# Shaping a nanobody against a ChsH2 OB-fold protein

The starting design is a nanobody (VHH) modelled against a ChsH2 C-terminal OB-fold domain-containing protein from Pseudomonadota. Every structure and binding verdict here comes from computation rather than experiment.

Target: MHHGPEQQWRDGLAQGRFLLQRDPETGLCRFPPRVTRDGTIDWVEAAGTGTVYSVTVVRQRPPEADYNVVLVDLDEGPRVMSRVDGVAPDAVTIGMRVRMTIGAIDGSPAALFLPESHAG

Starting design: QVQLQESGGGLVQAGGSLRLSCTTSGRTSSIILLSWFRQAPGEEREFVGAILRKGGSAYYADSVKGRFTISRDNAKNTFYLQMNSLKTEDTAVYYCAAHAAIPGYGPLGFDEYWGQGTQVTVSS

Predicted starting complex, target first:
């Protein structure tokens, strides 16, 4: 029995893999995935690296902390919405290189970004 | 399921001001983020700024900081780009884009909706 693309994607995330759908004709990647005529999907695991395309900062009343909202262009092409942890919300800039981190938050798999490591 | 309509473009002299509007309709409650972009002839589309539909401050590209302001009027489902101290290099087609959540993929997955664009021409 085929699970739909959403369940297949979610199963991948639970295993620490961020799956993209590759168009077999063009080689281009897509996220979110779409159903196909035969029910099969050409999955590709994202490397998790990308570039911040847009950013905004959510200011909150204390005691809640400020956070950022980013759009990230993955190196494979798809754009995703997330946030960058591990830095001050205001330190996130357009063009910043980031890497995905996949883990569990409140028992559920989650994908967020960290600044890409740099020598020096 | 979200429609966007830009308006307010036109011809303006350098140093002048212009206000663009982006009116949203349809399933507007699904919108998380609204962004302004621009594209000059022969150039790639350039981010101008963004604002959340609810909460938060606007964020701006360095090239427009201090001159452009994004605001919203929730009662009218309308977002604004106030452009002051315009320069000839601001000449472009300006687009608004809305990023609406797709259930089942958390915030990571979104549908992206674009307006048709409005021309801004800054003459010297």
């Amino acid at each position: 029995m085929h699970h739909g693309p959403e369940q297949q994607w979610r199963d991948g995330l639970a295993q620490g893999r961020f799956l993209l759908q590759r168009d077999p004709e063009t080689g281009l990647c897509r996220f979110p995935p779409r159903v196909t005529r035969d029910g099969t999907i050409d999955w590709v695991e994202a490397a998790g690296t990308g570039t911040v395309y847009s950013v905004t900062v959510v200011r909150q009343r204390p005691p809640e902390a400020d956070y950022n909202v980013v759009l990230v262009d993955l190196d494979e092409g798809p754009r995703v919405m997330s946030r960058v942890d591990g830095v001050a919300p205001d330190a996130v800039t357009i063009g910043m290189r980031v890497r995905m981190t996949i883990g569990a938050i409140d028992g559920s798999p989650a994908a967020l970004f960290l600044p890409e490591s740099h020598a020096g | 399921q979200v429609q966007l309509q830009e308006s307010g473009g036109g011809l303006v002299q350098a140093g002048g001001s212009l206000r663009l509007s982006c009116t949203t309709s349809g399933r507007t409650s699904s919108i998380i983020l609204l962004s302004w972009f621009r594209q000059a002839p022969g150039e790639e589309r350039e981010f101008v700024g963004a604002i959340l539909r609810k909460g938060g401050s606007a964020y701006y590209a360095d090239s427009v900081k201090g001159r452009f302001t994004i605001s919203r009027d929730n009662a009218k489902n309308t977002f604004y780009l106030q452009m002051n101290s315009l320069k000839t290099e601001d000449t472009a087609v300006y687009y608004c884009a809305a990023h609406a959540a797709i259930p089942g993929y958390g915030p990571l997955g979104f549908d992206e909706y674009w307006g048709q664009g409005t021309q801004v021409t800054v003459s010297s």

Numbering is sequential along each chain, not by an antibody scheme. The binder's CDR3 lays Y105, L108 and F110 across a largely hydrophobic target surface that includes W9, F31, L71 and M81, while binder E112 forms a salt bridge with target R79. CDR2 and the binder's framework residues F37 and F47 cover the target strand from Y53 to V58.

Mutations are always in the binder. Each trial starts from the working design, the best so far, and is compared with it.

Trial 1. I102P+Y105F+G109A alters CDR3, where I102 rests on target P32 and G109 grazes target F31 and P32. Y105 lies against target E6, W9 and F31 to P33, and hydrogen-bonds to the E6 backbone. The predicted effect is negative. No reliable pose emerges, though proline may distort the loop.

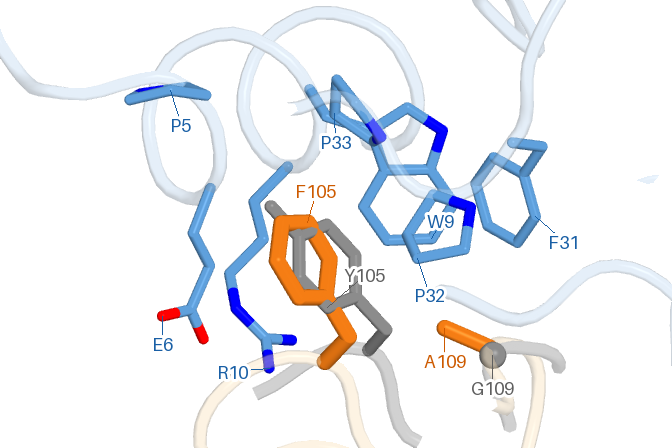
Y105F+G109A near target E6, W9, F31 and P32, with old side chains gray, new ones orange and target residues blue. Dashes in these pictures mark polar contacts in a single prediction; a bond that most other predictions lack is treated as absent in the text.

Trial 2. In I32T+Y59M+L108F, I32 starts on target M81, Y59 on target V55, T56 and I94, and L108 among target W9, F18, F31 and A111. Predicted binding is about unchanged. T32 still meets M81, F108 adds target A110, and M59 keeps only V55, so gains and losses may cancel.

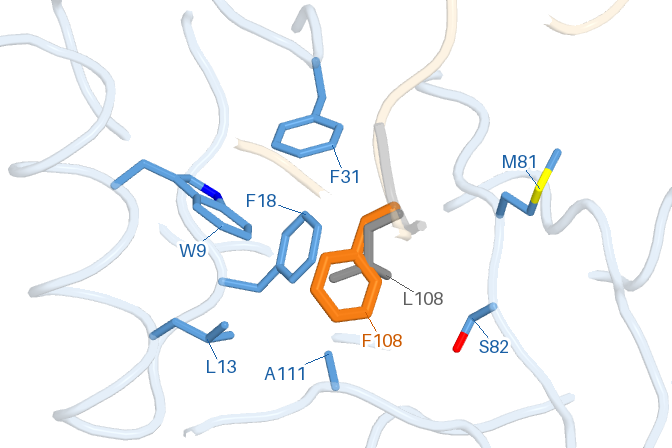
L108F among target W9, F18, F31 and A111.

Trial 3. G104M+Y105I replaces a glycine that skims target E6, W9 and R10, along with the tyrosine on target W9 and F31. The variant is expected to be a much weaker binder. Its pose is uncertain, but branched isoleucine may be a poor substitute for a flat ring among aromatics and prolines.

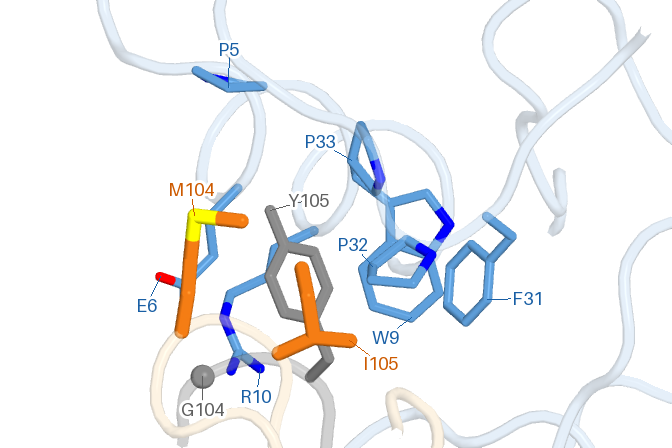
G104M+Y105I beside target E6, W9, R10 and F31.

Trial 4. Y105F+G109A removes the hydroxyl bonded to target E6 and adds a methyl near target F31 and P32. The predicted effect is neutral. F105 retains the ring contacts and A109 settles against F31 and P32. Trial 1 differs only by I102P, which implicates that proline in the earlier loss.

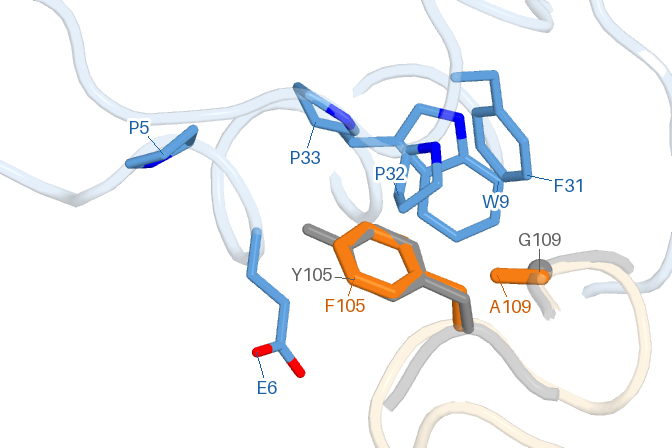
Y105F+G109A with target E6, W9 and F31 to P33.

Trial 5. G56A+Y59V+F110W changes a glycine at the edge of target V57 to R59, the tyrosine on target V55, T56 and I94, and the phenylalanine on target L71 and R79 to M81. A weaker binder is expected. With no dependable pose, crowding by tryptophan and lost coverage from valine both remain possible causes.

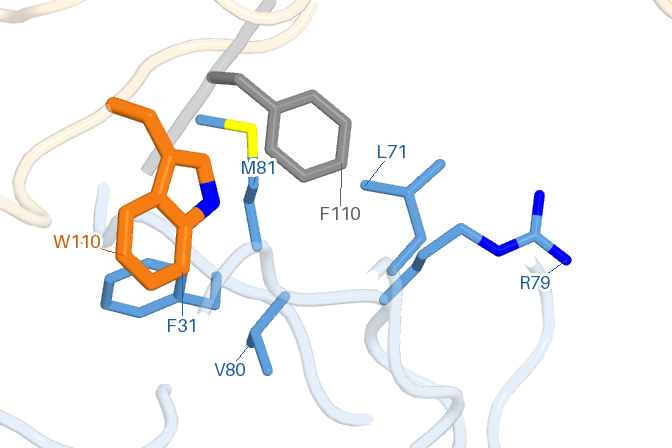
F110W beside target L71, R79, V80 and M81.

Trial 6. H99L+P107E+L108N centres on target M81. H99 contacts it and target L71, P107 brushes it, and L108 shares a backbone hydrogen bond with it. The predicted effect is negative, and the variant cannot be placed with confidence. Polar asparagine probably suits leucine's aromatic surroundings poorly, though the other mutations may contribute.

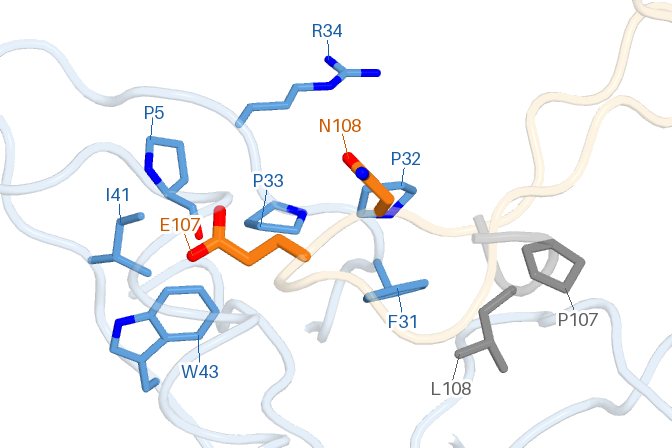
P107E+L108N laid onto the earlier design's pose, near target F31 to R34.

Trial 7. Y105L+G109M changes the ring lying on target F31 and P32 and the glycine just reaching them. This is expected to be a far weaker binder. The model settles on no clear pose. Leucine may miss the ring's broad contact, and methionine may not fit.

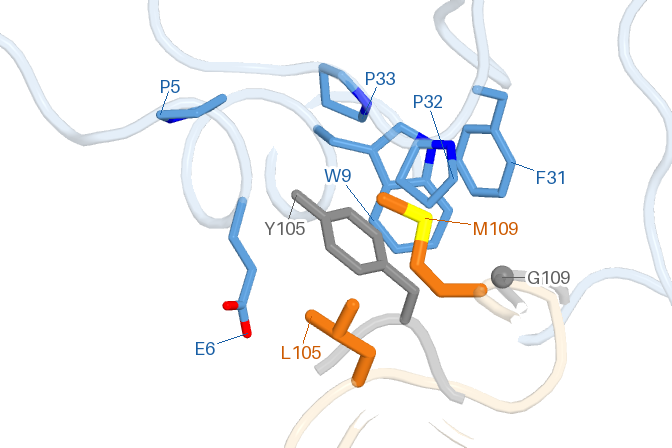
Y105L+G109M overlaid on the earlier design's pose, with target W9, F31 and P32.

Trial 8. I32R+P103R+G109A replaces the isoleucine on target M81, a proline with no steady partner, and the glycine near target F31 and P32. The predicted effect is positive, and this becomes the working design. R32 keeps the M81 contact, R103 stays free, A109 presses on F31 and P32, and binder Y105 gains a backbone hydrogen bond to target E6. The methyl may fill a small gap, but it brought no net gain in trial 4, so the arginines may matter too.

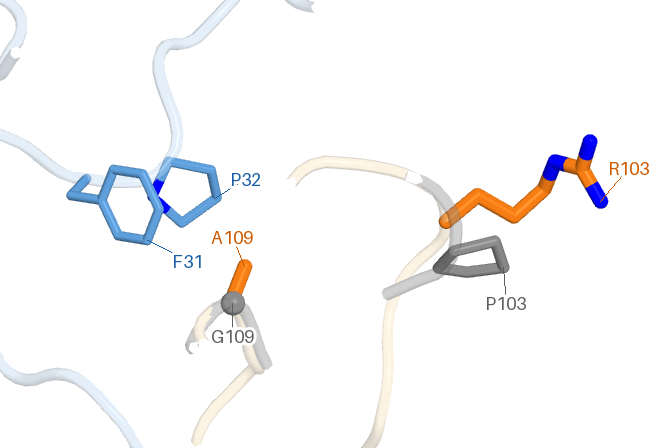
P103R+G109A, shown with target F31 and P32.

Trial 9. A101P+G104A changes an alanine with no lasting target contact and a glycine that grazes target E6. The result is expected to be a stronger binder and is carried forward. P101 and A104 only brush target M81 and E6, respectively, and binder R32 loses its packing on M81. These contacts do not explain the gain. Both mutations restrict the backbone, so they may hold CDR3 nearer its bound shape.

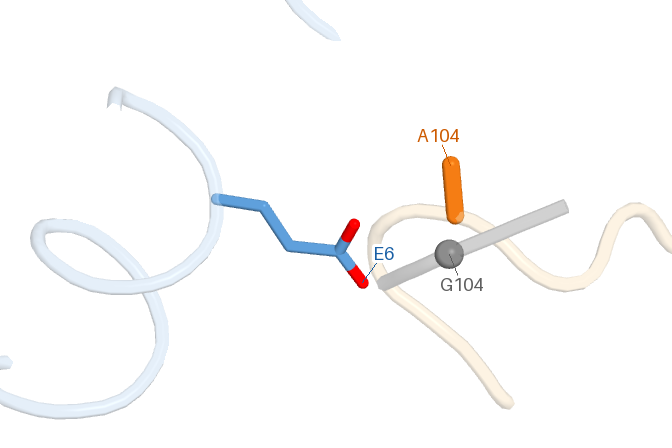
G104A next to target E6.

Trial 10. S35D+A109G changes the serine hydrogen-bonded to target S54 and the alanine on target F31 and P32. Little change in binding is predicted, so the working design stays. D35 keeps the bond, while G109 loosens its contact. Binder Y105 loses target P5 and its added bond to E6, but binder I102 and A104 gain contacts that may compensate.

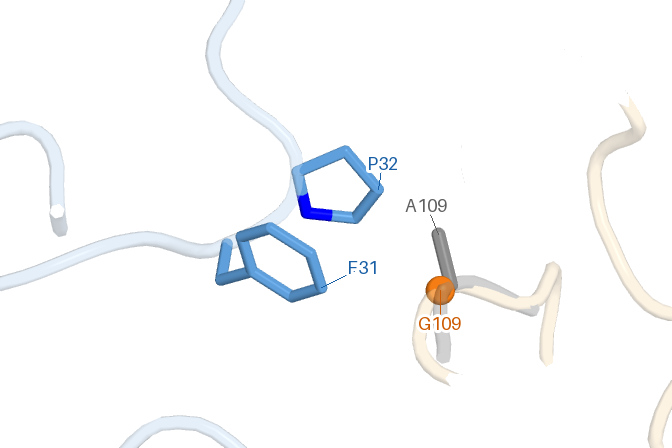
A109G opposite target F31 and P32.

Trial 11. R53W+A104G+A109G replaces an arginine without a steady target partner, the alanine skimming target E6 and the alanine on target F31 and P32. The predicted effect is strongly negative. W53 finds no partner either, and binder Y105 loses the same contacts as in trial 10, so those losses alone cannot explain it. The paired glycines may loosen CDR3, or tryptophan may disturb CDR2.

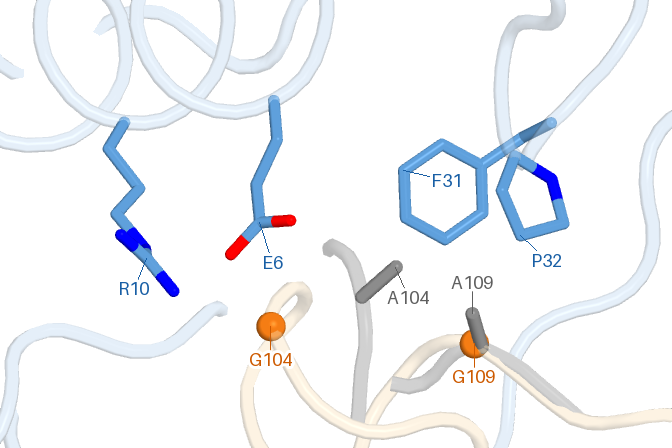
A104G+A109G with target E6, R10, F31 and P32.

Trial 12. H99W+Y105F+A109M alters the histidine on target L71, the tyrosine bonded to target E6 and the alanine on target F31 and P32. A much weaker binder is expected, with no trustworthy pose. Since Y105F is tolerated in trial 4, added bulk at binder position 99 or 109 is the likelier cause.

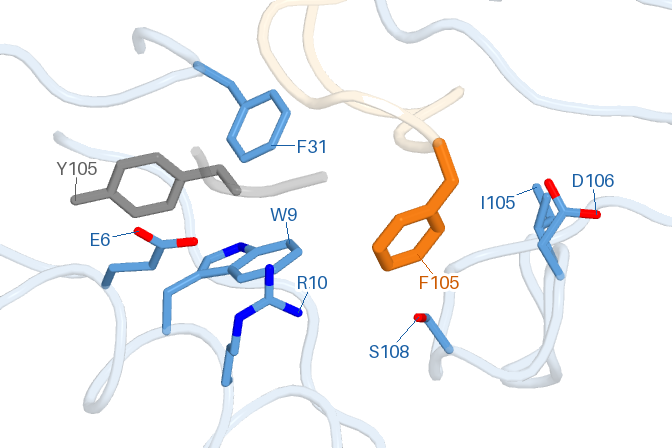
Y105F laid onto the earlier design's pose, near target E6, W9, R10 and F31.

Trial 13. R32D+A58L involves only light contacts, those of R32 with target Y67, V69 and M81, and of A58 with target T56. The predicted effect is large and negative. No pose is firm enough to show why, although a short, charged aspartate may sit badly beside that hydrophobic patch.

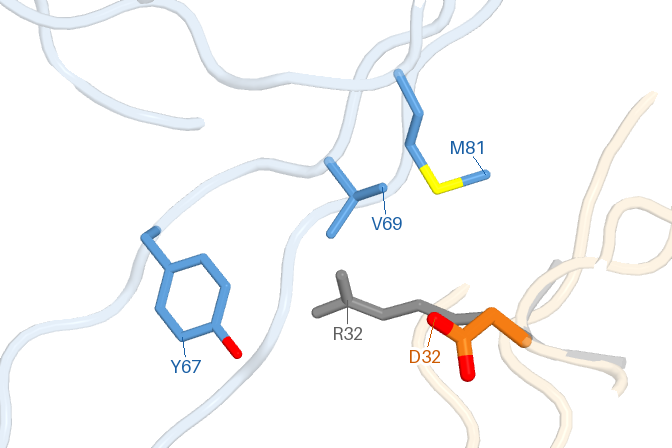
R32D near target Y67, V69 and M81.

Trial 14. S35D+A58R changes the serine bonded to target S54 and the alanine grazing target T56. This variant is expected to be a stronger binder and becomes the working design. Both contacts persist, while binder L33 loses its packing on T56, so the contacts offer no clear reason. S35D also appears in neutral trial 10, but with another partner, so neither mutation earns sole credit.

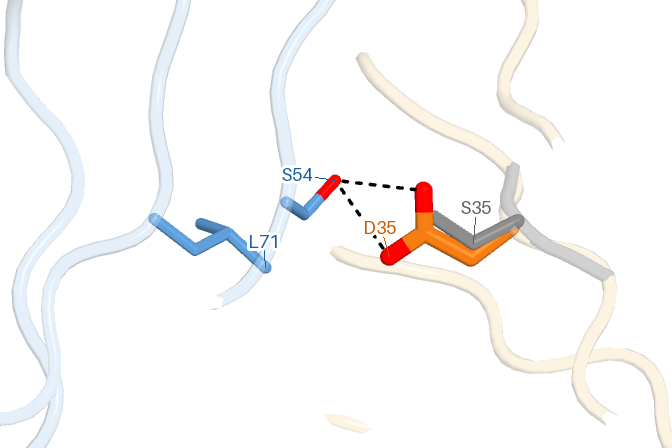
S35D beside target S54 and L71.

Trial 15. H99I+F110M replaces two rings resting on target L71, with F110 also covering target R79 to M81. The predicted effect is sharply negative, and the binder's placement is unresolved. This patch may need flat rings that aliphatic side chains cannot mimic.

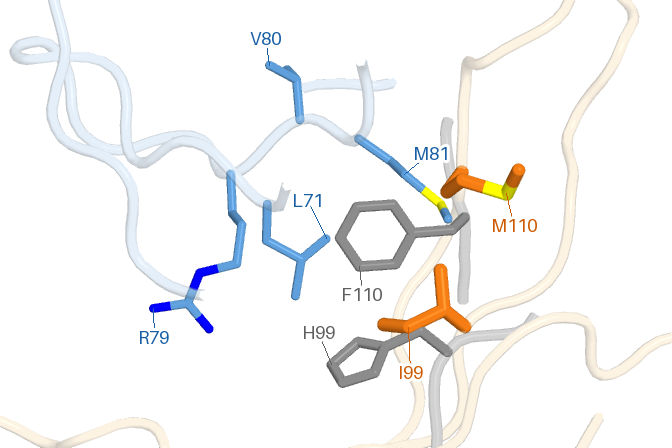
H99I+F110M with target L71 and R79 to M81.

Trial 16. A104G+Y105F+P107F changes the alanine and tyrosine at target E6, plus a proline now resting on target I105 and A110. The predicted effect is roughly neutral, and the working design stays. F105 keeps most ring contacts and its backbone bond to E6, G104 still skims E6, and F107 only brushes target M81. The ring at binder position 105 seems to matter more than its hydroxyl.

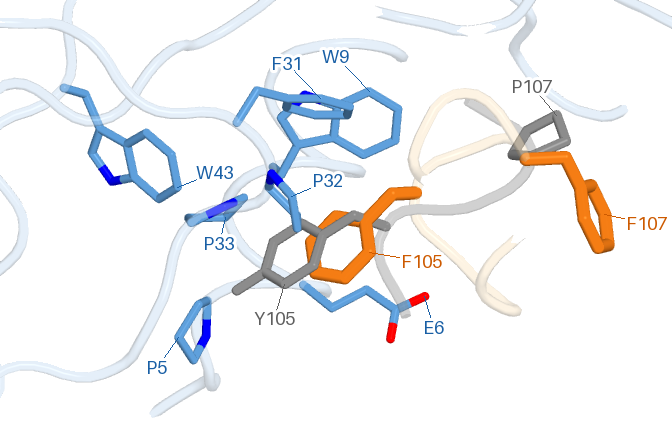
Y105F+P107F near target E6, W9, F31 and W43.

Trial 17. S57I+Y105L replaces the serine hydrogen-bonded to target T56 and V57, and the tyrosine spanning target P5, E6, W9 and F31 to P33. The variant is expected to be a much weaker binder and has no reliable pose. Losing the ring is a plausible cause, as is losing the serine hydroxyl.

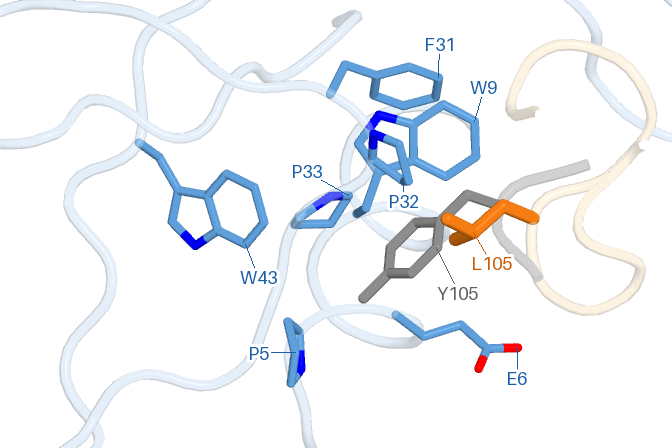
Y105L among target P5, E6, W9 and F31 to P33.

The best design overall comes from trial 14 and carries I32R+S35D+A58R+A101P+P103R+G104A+G109A. It is expected to be a much stronger binder than the start, and its interface is modelled with confidence.

Final design: QVQLQESGGGLVQAGGSLRLSCTTSGRTSSIRLLDWFRQAPGEEREFVGAILRKGGSRYYADSVKGRFTISRDNAKNTFYLQMNSLKTEDTAVYYCAAHAPIRAYGPLAFDEYWGQGTQVTVSS

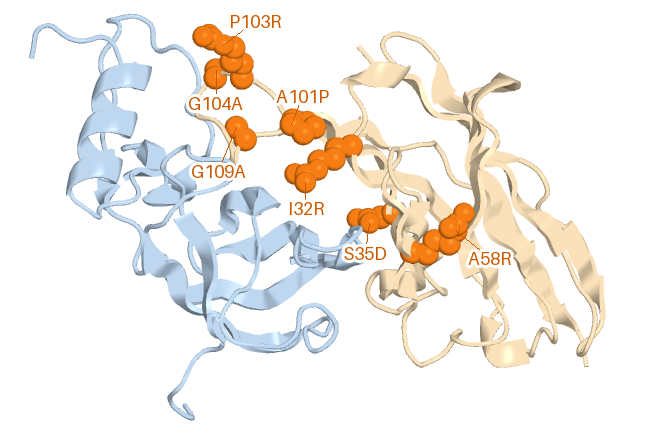
The final complex, with the target pale blue, the binder pale orange and side chains that differ from the start as orange spheres.

For this target, the predictions favor a CDR3 that covers the hydrophobic surface closely. Binder position 105 calls for an aromatic ring against target W9 and F31 to P33, with phenylalanine sometimes able to replace tyrosine. Position 108 suits leucine or phenylalanine, its backbone bonded to target M81, and 109 suits a small residue such as alanine. Binder H99 and F110 cover target L71, while binder E112 pairs with target R79. Along the target's Y53 to V58 strand, the favored binder packs with F37, F47, L52 and Y59, and hydrogen-bonds through S57 and aspartate or serine at 35.

Because the mutations come in groups, most warnings are inferences. In the binder, the predictions lean against aliphatic residues at 105, methionine at 109, asparagine at 108, proline at 102, aspartate at 32, and replacement of H99 or F110.